Scientist: The target is an EthD domain-containing protein from an Actinomycetes bacterium: MTVKVHIWLRRKEGISPEDFREYWVNTHAPISRDGYEHLKGYDIHLVTKVPRDAEAPYDGLAVLTWEDRDGFGADMQSEVAKQGTDDLANFTSASGLLFVEEIPVK

The starting binder is a nanobody: EVQLQASGGGLVQAGGSLRLSCAASRSIASILQMGWYRQAPGKQRELVASIFRAGSTYYPDSVKGRFAISRDNAENTVYLQMNSLKPEDTAVYYCNTKYSGGSEFWGQGTQVTVSS

This is the structural model for those sequences.
């Protein structure tokens, strides 16, 4: 069974959207992208606009995919997972992980 | 391969100022984040300032308003201006850099001692 997770991120106070994007894409994401043995997919979805200038609940969303629970479990117990989690403090003020089901309707 | 050399530490009276420098062995223009950390004996290392490539800065509450980080890309150097120093700021101060691809490099420490 495929494992798909959403990790929402709020950027750290004082960090501009430009620095948040550049750090995430070029420094943070490579830790997981290159280090997780079983990771199949990694997409970043940055919030660029919120209608009516409302406050967004987060600044970006990581979408990560594994083919099965065993690969997910192995990667989450790895030193790469600790490195990635520790690195969040460098550019985020908060984050959360959600397990999701992807249902394509088109 | 990036070597970082931190300098500018020393002994200073409470209320005084010091400026730390961190010189890099290669261009810092593409470095995504540079930071200053400190570690006092018996304590965990803590971040005291960081600066990002586009100029964002961060400071924990313990030093906010007293410390200022800056970078000079032409001199390949990052600075930490420390004002209104307190005995609690006594520590070994380290600089670090984070490059694209997740590589992280640390400098050797410089001792800062604040006397009452």
């Amino acid at each position: 069974m495929t494992v798909k997770v959403h990790i929402w991120l709020r950027r750290k106070e004082g960090i501009s959207p430009e620095d948040f994007r550049e750090y995430w894409v070029n420094t943070h994401a490579p830790i997981s992208r290159d280090g997780y043995e079983h990771l199949k997919g990694y997409d970043i979805h940055l919030v660029t606009k919120v209608p009516r200038d409302a406050e967004a609940p987060y600044d970006g969303l990581a979408v990560l995919t594994w083919e099965d629970r065993d690969g997910f479990g192995a990667d989450m117990q790895s030193e790469v997972a600790k490195q990635g989690t520790d690195d969040l403090a460098n550019f985020t003020s908060a984050s959360g992980l959600l397990f999701v089901e992807e249902i394509p309707v088109k | 391969e990036v070597q970082l050399q931190a300098s500018g530490g020393g002994l200073v009276q409470a209320g005084g100022s010091l400026r730390l420098s961190c010189a890099a062995s290669r261009s810092i223009a593409s470095i995504l984040q540079m930071g200053w950390y400190r570690q006092a004996p018996g304590k965990q290392r803590e971040l005291v300032a960081s600066i990002f490539r586009a100029g964002s800065t961060y400071y924990p509450d313990s030093v906010k308003g007293r410390f200022a980080i800056s970078r000079d890309n032409a001199e390949n150097t990052v600075y930490l201006q420390m004002n209104s120093l307190k005995p609690e700021d006594t520590a070994v101060y380290y600089c670090n850099t984070k490059y694209s691809g997740g590589s992280e490099f640390w400098g050797q420490g410089t001792q800062v001692t604040v006397s009452s």

With each chain numbered sequentially, how does it sit?

Colleague: All structures and binding changes here come from computation, not experiment. In the binder's CDR2 loop, Phe52 rests against target Ile15, Asp19, Tyr23 and Phe91, Arg53 forms a salt bridge with target Glu22, and Ser56 hydrogen-bonds to target Ser16 and Asp19. CDR1 and CDR3 meet the target helix around Tyr23, Asn26 and Thr27.

Scientist: What does the first trial, Gly55Leu+Ser100Leu, do?

Colleague: It is predicted to be very harmful. Gly55 skims target Asp19, and Ser100 hydrogen-bonds to target Asn26's backbone. Leucines add bulk and remove that hydroxyl, but no reliable pose emerges to show which matters.

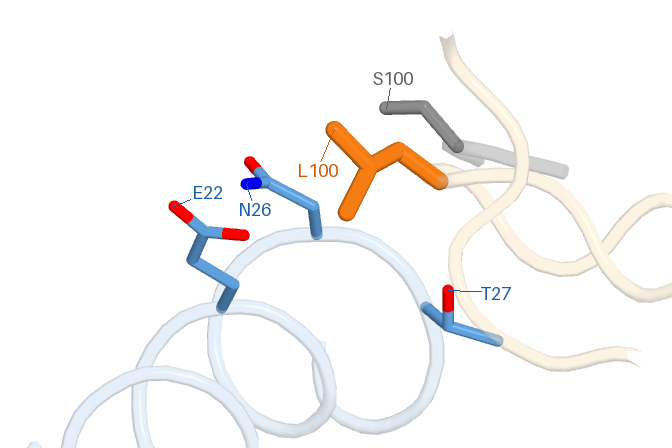
Ser100Leu overlaid on the parent's pose, with the old side chain gray, the new orange, and target Glu22, Asn26 and Thr27 blue. Dashes in these pictures mark polar contacts in a single prediction; the description keeps to bonds found in a majority of the models.

Scientist: And Ser56Ile+Ser100Val?

Colleague: Very harmful, by prediction, leaving the binder's placement uncertain. Both serines hydrogen-bond to the target, and hydrocarbon side chains presumably cannot replace them, particularly beside charged target Asp19.

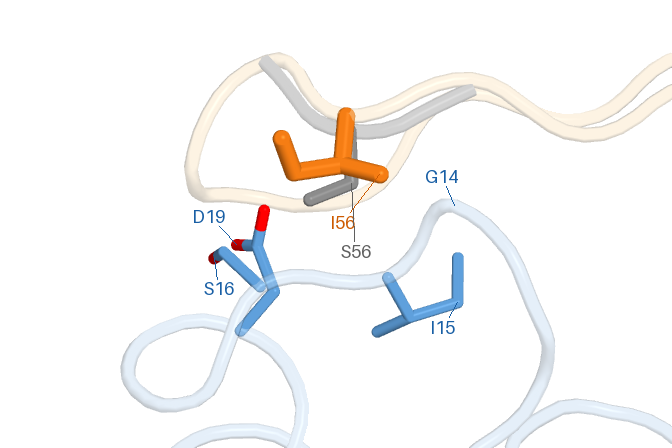
Ser56Ile overlaid on the parent's pose, near target Ile15, Ser16 and Asp19.

Scientist: What about Tyr99Lys+Gly101Ser in CDR3?

Colleague: That is predicted to be harmful. Ser101 gains a hydrogen bond to target Asp34, but the backbone bonds to target Asn26 and Thr27 disappear, and binder Lys98 stops packing against Thr27. The new bond apparently cannot compensate.

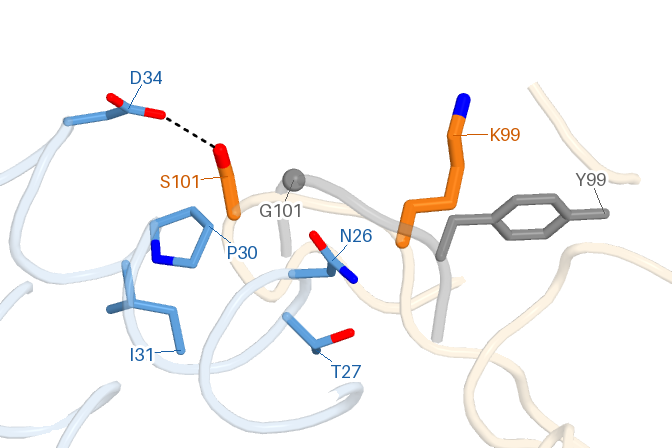
Tyr99Lys+Gly101Ser beside target Asn26, Thr27 and Asp34.

Scientist: How does Phe52Lys+Gly55Thr fare?

Colleague: It is predicted to be severely harmful, with no dependable pose. Lysine puts charge where the ring meets a largely hydrophobic patch, though threonine may also strain CDR2.

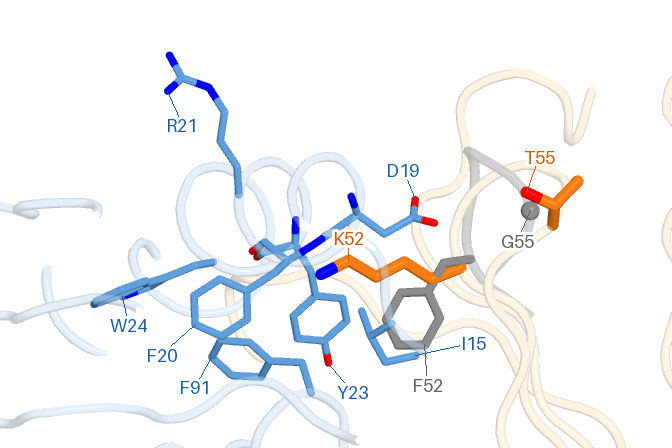
Phe52Lys+Gly55Thr overlaid on the parent's pose, near target Ile15, Tyr23 and Phe91.

Scientist: And Ser56Leu+Gly102Asp?

Colleague: Again the prediction is very harmful, and the placement unclear. Leucine removes Ser56's hydrogen-bonding hydroxyl, while aspartate adds charge where Gly102 grazes target Asn26, Thr27 and Gln83. Either could be responsible.

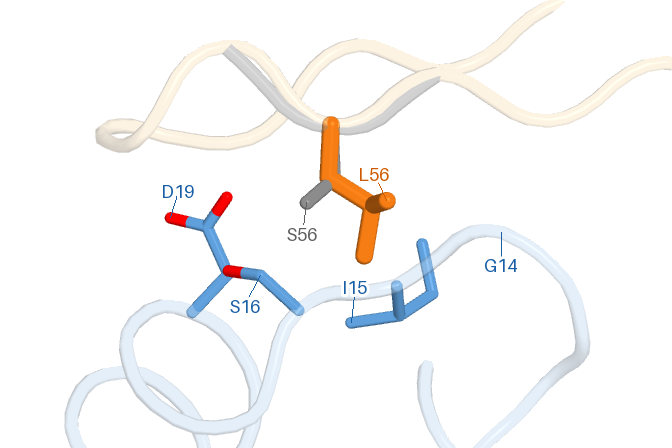
Ser56Leu overlaid on the parent's pose, near target Ser16 and Asp19.

Scientist: What does Glu104Gln do?

Colleague: This CDR3 substitution is predicted to be helpful, and the variant becomes the parent for subsequent trials. Neither residue contacts the target steadily, so contacts don't explain it. Removing negative charge may suit this acidic site.

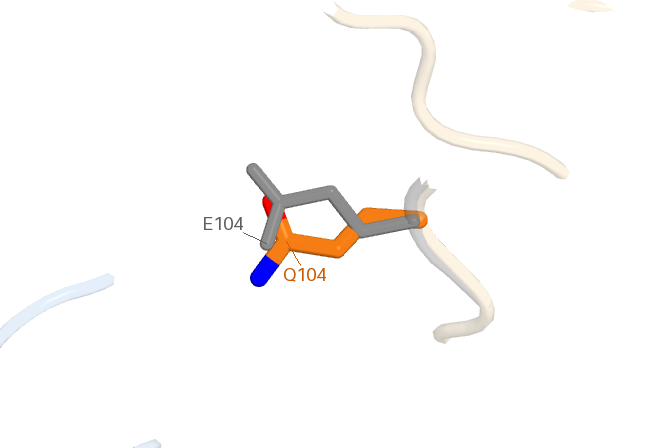
Glu104Gln, with no target residue close enough to draw.

Scientist: What about Arg53Glu+Gly101Ala?

Colleague: It is predicted to be very harmful, without a credible pose. Reversing Arg53's charge probably turns attraction to target Glu22 into repulsion. Alanine's effect on Gly101's backbone bond to target Asn26 is unknown.

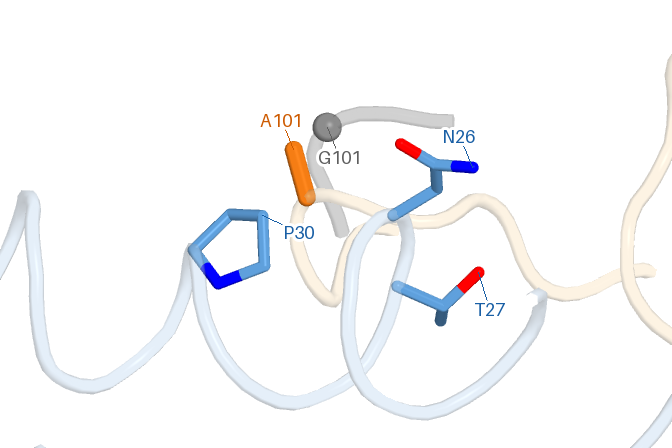
Gly101Ala overlaid on the parent's pose, near target Asn26, Thr27 and Pro30.

Scientist: And Gly55Phe+Tyr58His?

Colleague: Expect a very harmful effect, with the pose unresolved. In this parent, Gly55's backbone hydrogen-bonds to target Asp19, and Tyr58 lies against target Lys12. Added bulk at 55 or a smaller ring at 58 could disturb these.

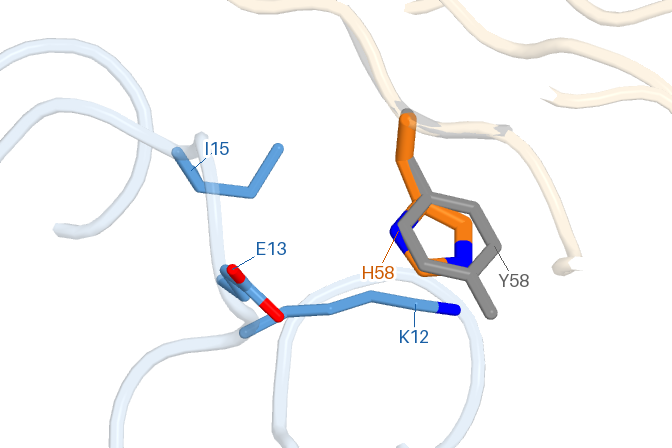
Tyr58His overlaid on the parent's pose, near target Lys12, Glu13 and Ile15.

Scientist: How about Leu32Ile+Gly101Val?

Colleague: That is predicted to be harmless but no gain, so the parent stays. Ile32 keeps target Glu22 and Asn26 as neighbours, trading Thr27 for Tyr23. Val101 preserves the backbone bond to Asn26, which evidently doesn't require glycine.

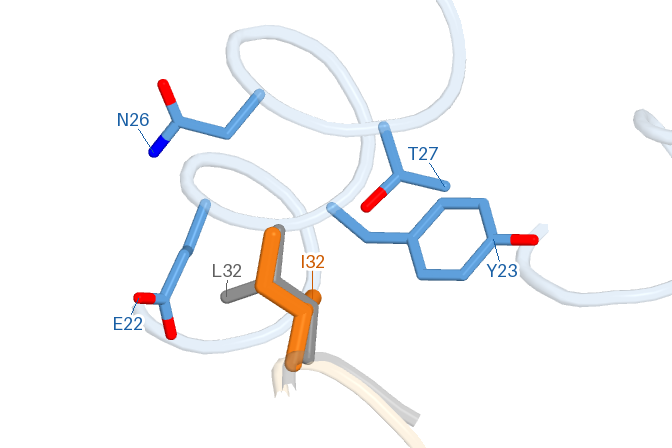
Leu32Ile beside target Glu22, Tyr23, Asn26 and Thr27.

Scientist: And Gly55Asn alone?

Colleague: Harmful, the prediction says. The backbone bond to target Asp19 goes and the binder shifts, rearranging CDR1's contacts. Glycine may allow a loop shape that other residues resist, consistent with the earlier trials at 55.

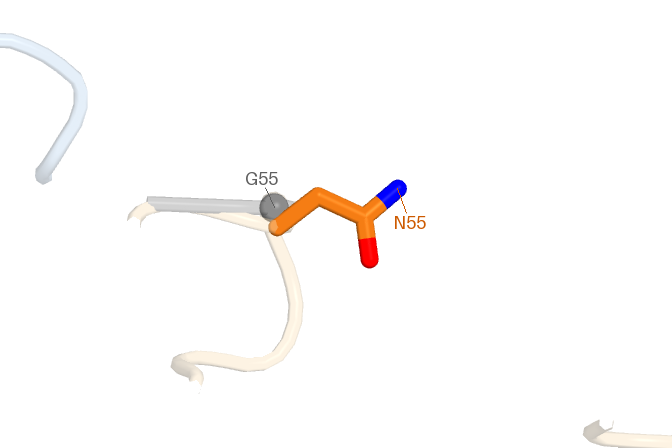
Gly55Asn, with the parent overlaid on the new pose and no target residue close enough to draw.

Scientist: What comes of Leu32Glu+Ala54Gly?

Colleague: The pair is predicted to be helpful and is carried forward. Glu32 exchanges some of leucine's packing for a hydrogen bond to target Asn26, despite sitting near like-charged target Glu22. Gly54 loses alanine's contact with target Glu18 but keeps its backbone bond to Asp19. Binder Gly55 and Tyr99 lose their backbone bonds to the target, so contacts explain the gain only partly.

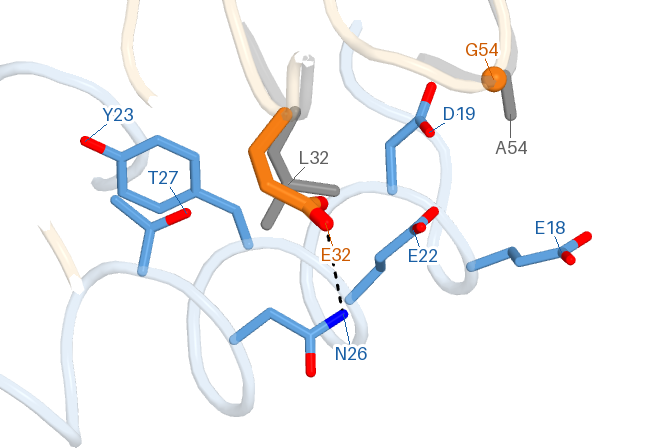
Leu32Glu+Ala54Gly beside target Glu18, Asp19, Glu22 and Asn26.

Scientist: And Ile31Ala+Ser100Pro?

Colleague: These are predicted to be helpful together, and both join the parent. Position 31 still lacks steady contact, and 100 still only brushes target Asn26 and Thr27. Elsewhere, binder Lys64 gains a salt bridge with target Glu13. Proline might stiffen CDR3, but neither substitution is tested alone.

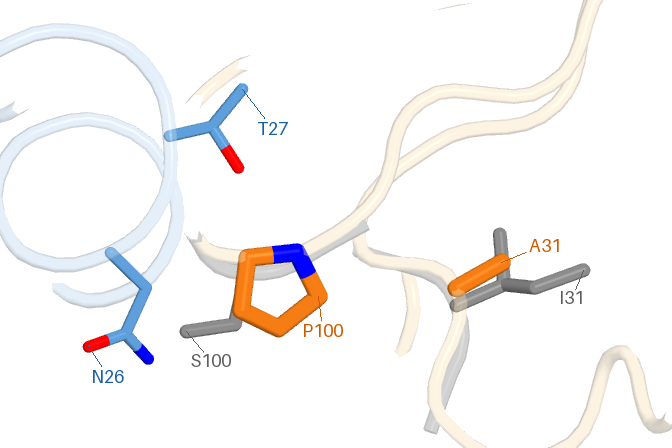
Ile31Ala+Ser100Pro with target Asn26 and Thr27.

Scientist: What about Gln33Arg+Lys98Ala?

Colleague: Predicted to be helpful, this becomes the parent. Arg33 retains glutamine's contact with target Tyr23 and lies against target Asn90 instead of bonding to its backbone. Ala98 largely withdraws from Tyr23, while binder Gln104 gains a hydrogen bond to target Asp87. Shortening 98 may make room for that.

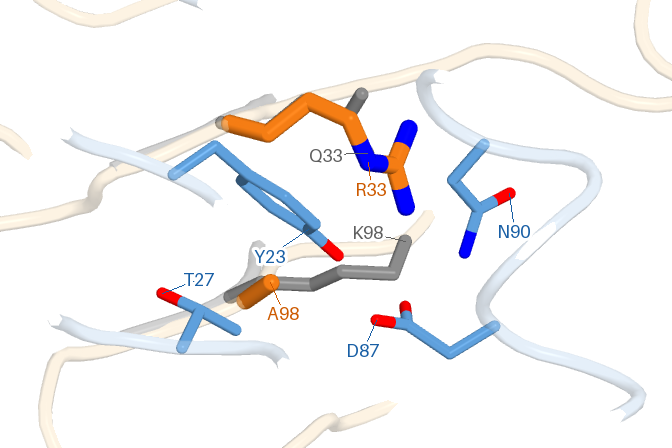
Gln33Arg+Lys98Ala beside target Tyr23, Asp87 and Asn90.

Scientist: And Gly54Trp+Tyr99Ile?

Colleague: That is predicted to be very harmful, with no trustworthy pose. Gly54's backbone bonds to target Asp19, where tryptophan may not fit. Tyr99 only grazes the target, though it could support CDR3's shape.

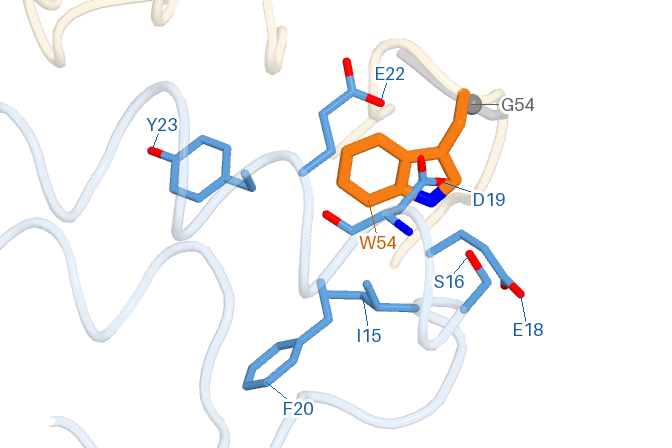
Gly54Trp overlaid on the parent's pose, near target Glu18, Asp19 and Glu22.

Scientist: How does Tyr58Val+Tyr99Lys do?

Colleague: It is predicted to be harmful. Val58 keeps target Lys12 and adds Ile15, while 99 remains peripheral. Binder Gly55 regains its backbone bond, but target Glu22 loses its contact with binder Glu32 and its salt bridge with Arg53, plausibly the greater cost.

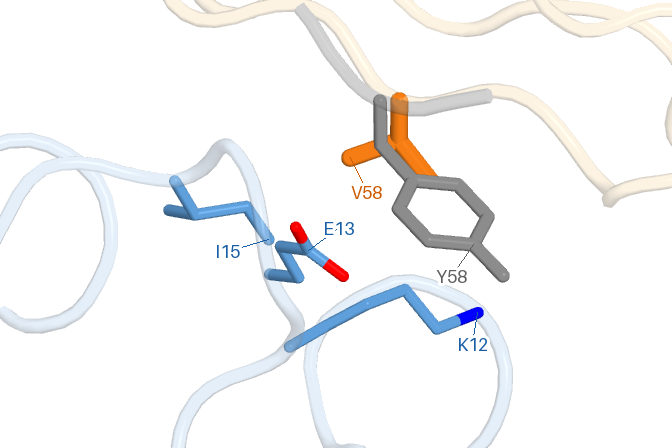
Tyr58Val beside target Lys12, Glu13 and Ile15.

Scientist: And Phe52Tyr+Pro100Lys?

Colleague: Strongly harmful, by prediction. Tyr52 keeps target Asp19 and Tyr23 but loses Ile15 and Phe91, suggesting its hydroxyl suits that patch poorly. Lys100 also loses proline's light contacts, and Arg53's salt bridge breaks, so the cause is uncertain.

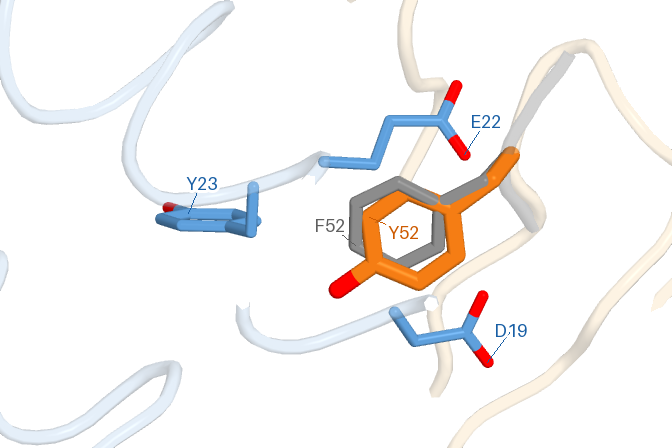
Phe52Tyr near target Asp19, Glu22 and Tyr23, with the parent overlaid on the new pose.

Scientist: What about Phe52Arg alone?

Colleague: It is predicted to be very harmful, leaving no reliable placement. This isolates position 52: a flexible, charged side chain apparently cannot replace the ring against target Ile15, Tyr23 and Phe91.

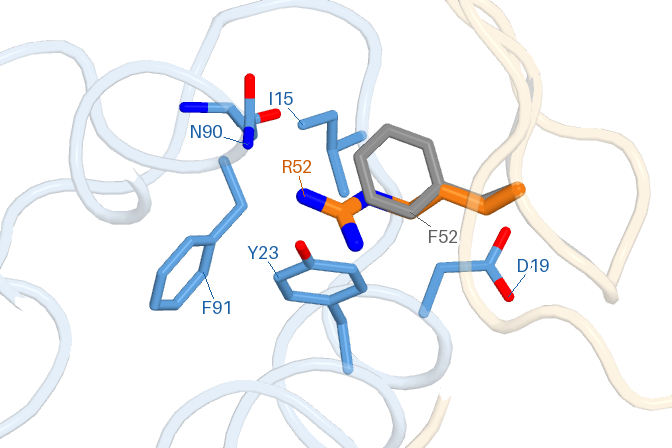
Phe52Arg overlaid on the parent's pose, near target Ile15, Tyr23 and Phe91.

Scientist: And Ala98Ile+Gly102Arg?

Colleague: The predicted effect is very harmful. Ile98 adds only a glancing contact with target Asn90, and Arg102 skims fewer residues than glycine. Binder Arg33 gains a hydrogen bond, but those from binder Tyr37 to Asn90 and Gln104 to target Asp87 vanish, perhaps through crowding.

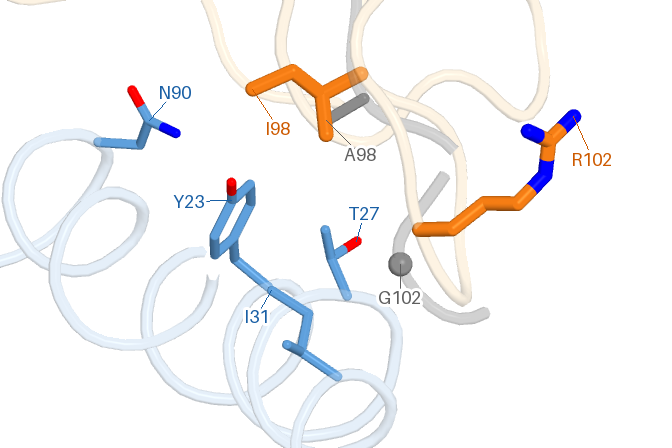
Ala98Ile+Gly102Arg beside target Tyr23, Thr27, Ile31 and Asn90.

Scientist: What does Ala98Tyr+Gly101Trp do?

Colleague: It is predicted to be very harmful. Tyr98 packs more extensively than alanine and hydrogen-bonds to target Asn90, as does binder Arg33. Trp101 keeps its backbone bond and reaches the target's Pro30 and Arg33. Yet binder Tyr37 and Gln104 again lose their bonds, which may outweigh the added contacts.

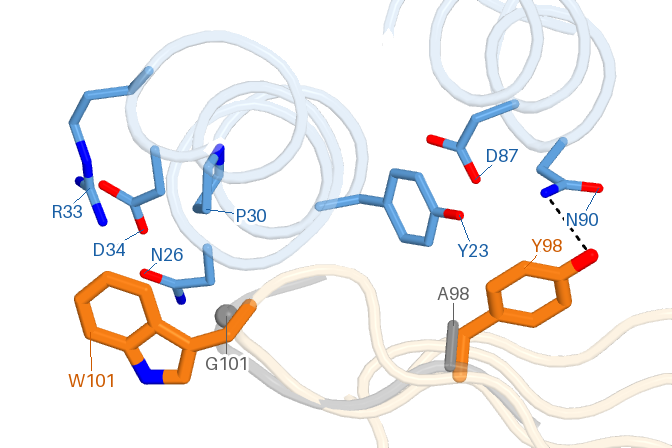
Ala98Tyr+Gly101Trp beside target Tyr23, Pro30, Arg33 and Asn90.

Scientist: Which design is best overall?

Colleague: The one carrying Ile31Ala+Leu32Glu+Gln33Arg+Ala54Gly+Lys98Ala+Ser100Pro+Glu104Gln, predicted to be far better than the start, with a confidently modelled interface: EVQLQASGGGLVQAGGSLRLSCAASRSIASAERMGWYRQAPGKQRELVASIFRGGSTYYPDSVKGRFAISRDNAENTVYLQMNSLKPEDTAVYYCNTAYPGGSQFWGQGTQVTVSS

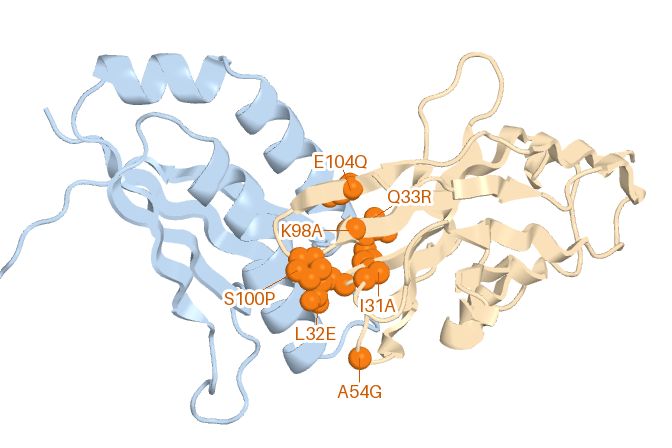
The final complex, target pale blue and binder pale orange, with changed side chains as orange spheres.

Scientist: So what does this target want from a binder?

Colleague: The predictions favor a CDR2 with phenylalanine at 52 on the hydrophobic patch, arginine at 53 opposite target Glu22, serine's small hydroxyl at 56 for target Ser16 and Asp19, and tyrosine at 58 against target Lys12. Polar contacts complete the interface: binder Glu32 and the backbone at 101 meet target Asn26, binder Arg33 and framework Tyr37 meet target Asn90, and neutral Gln104 meets target Asp87.

They favor glycine at 55 and avoiding positive charge at 52. Less certainly, since the evidence comes from paired substitutions, they favor keeping 54, 98 and 102 small, and avoiding an acid at 53 or a hydrophobic side chain at 56.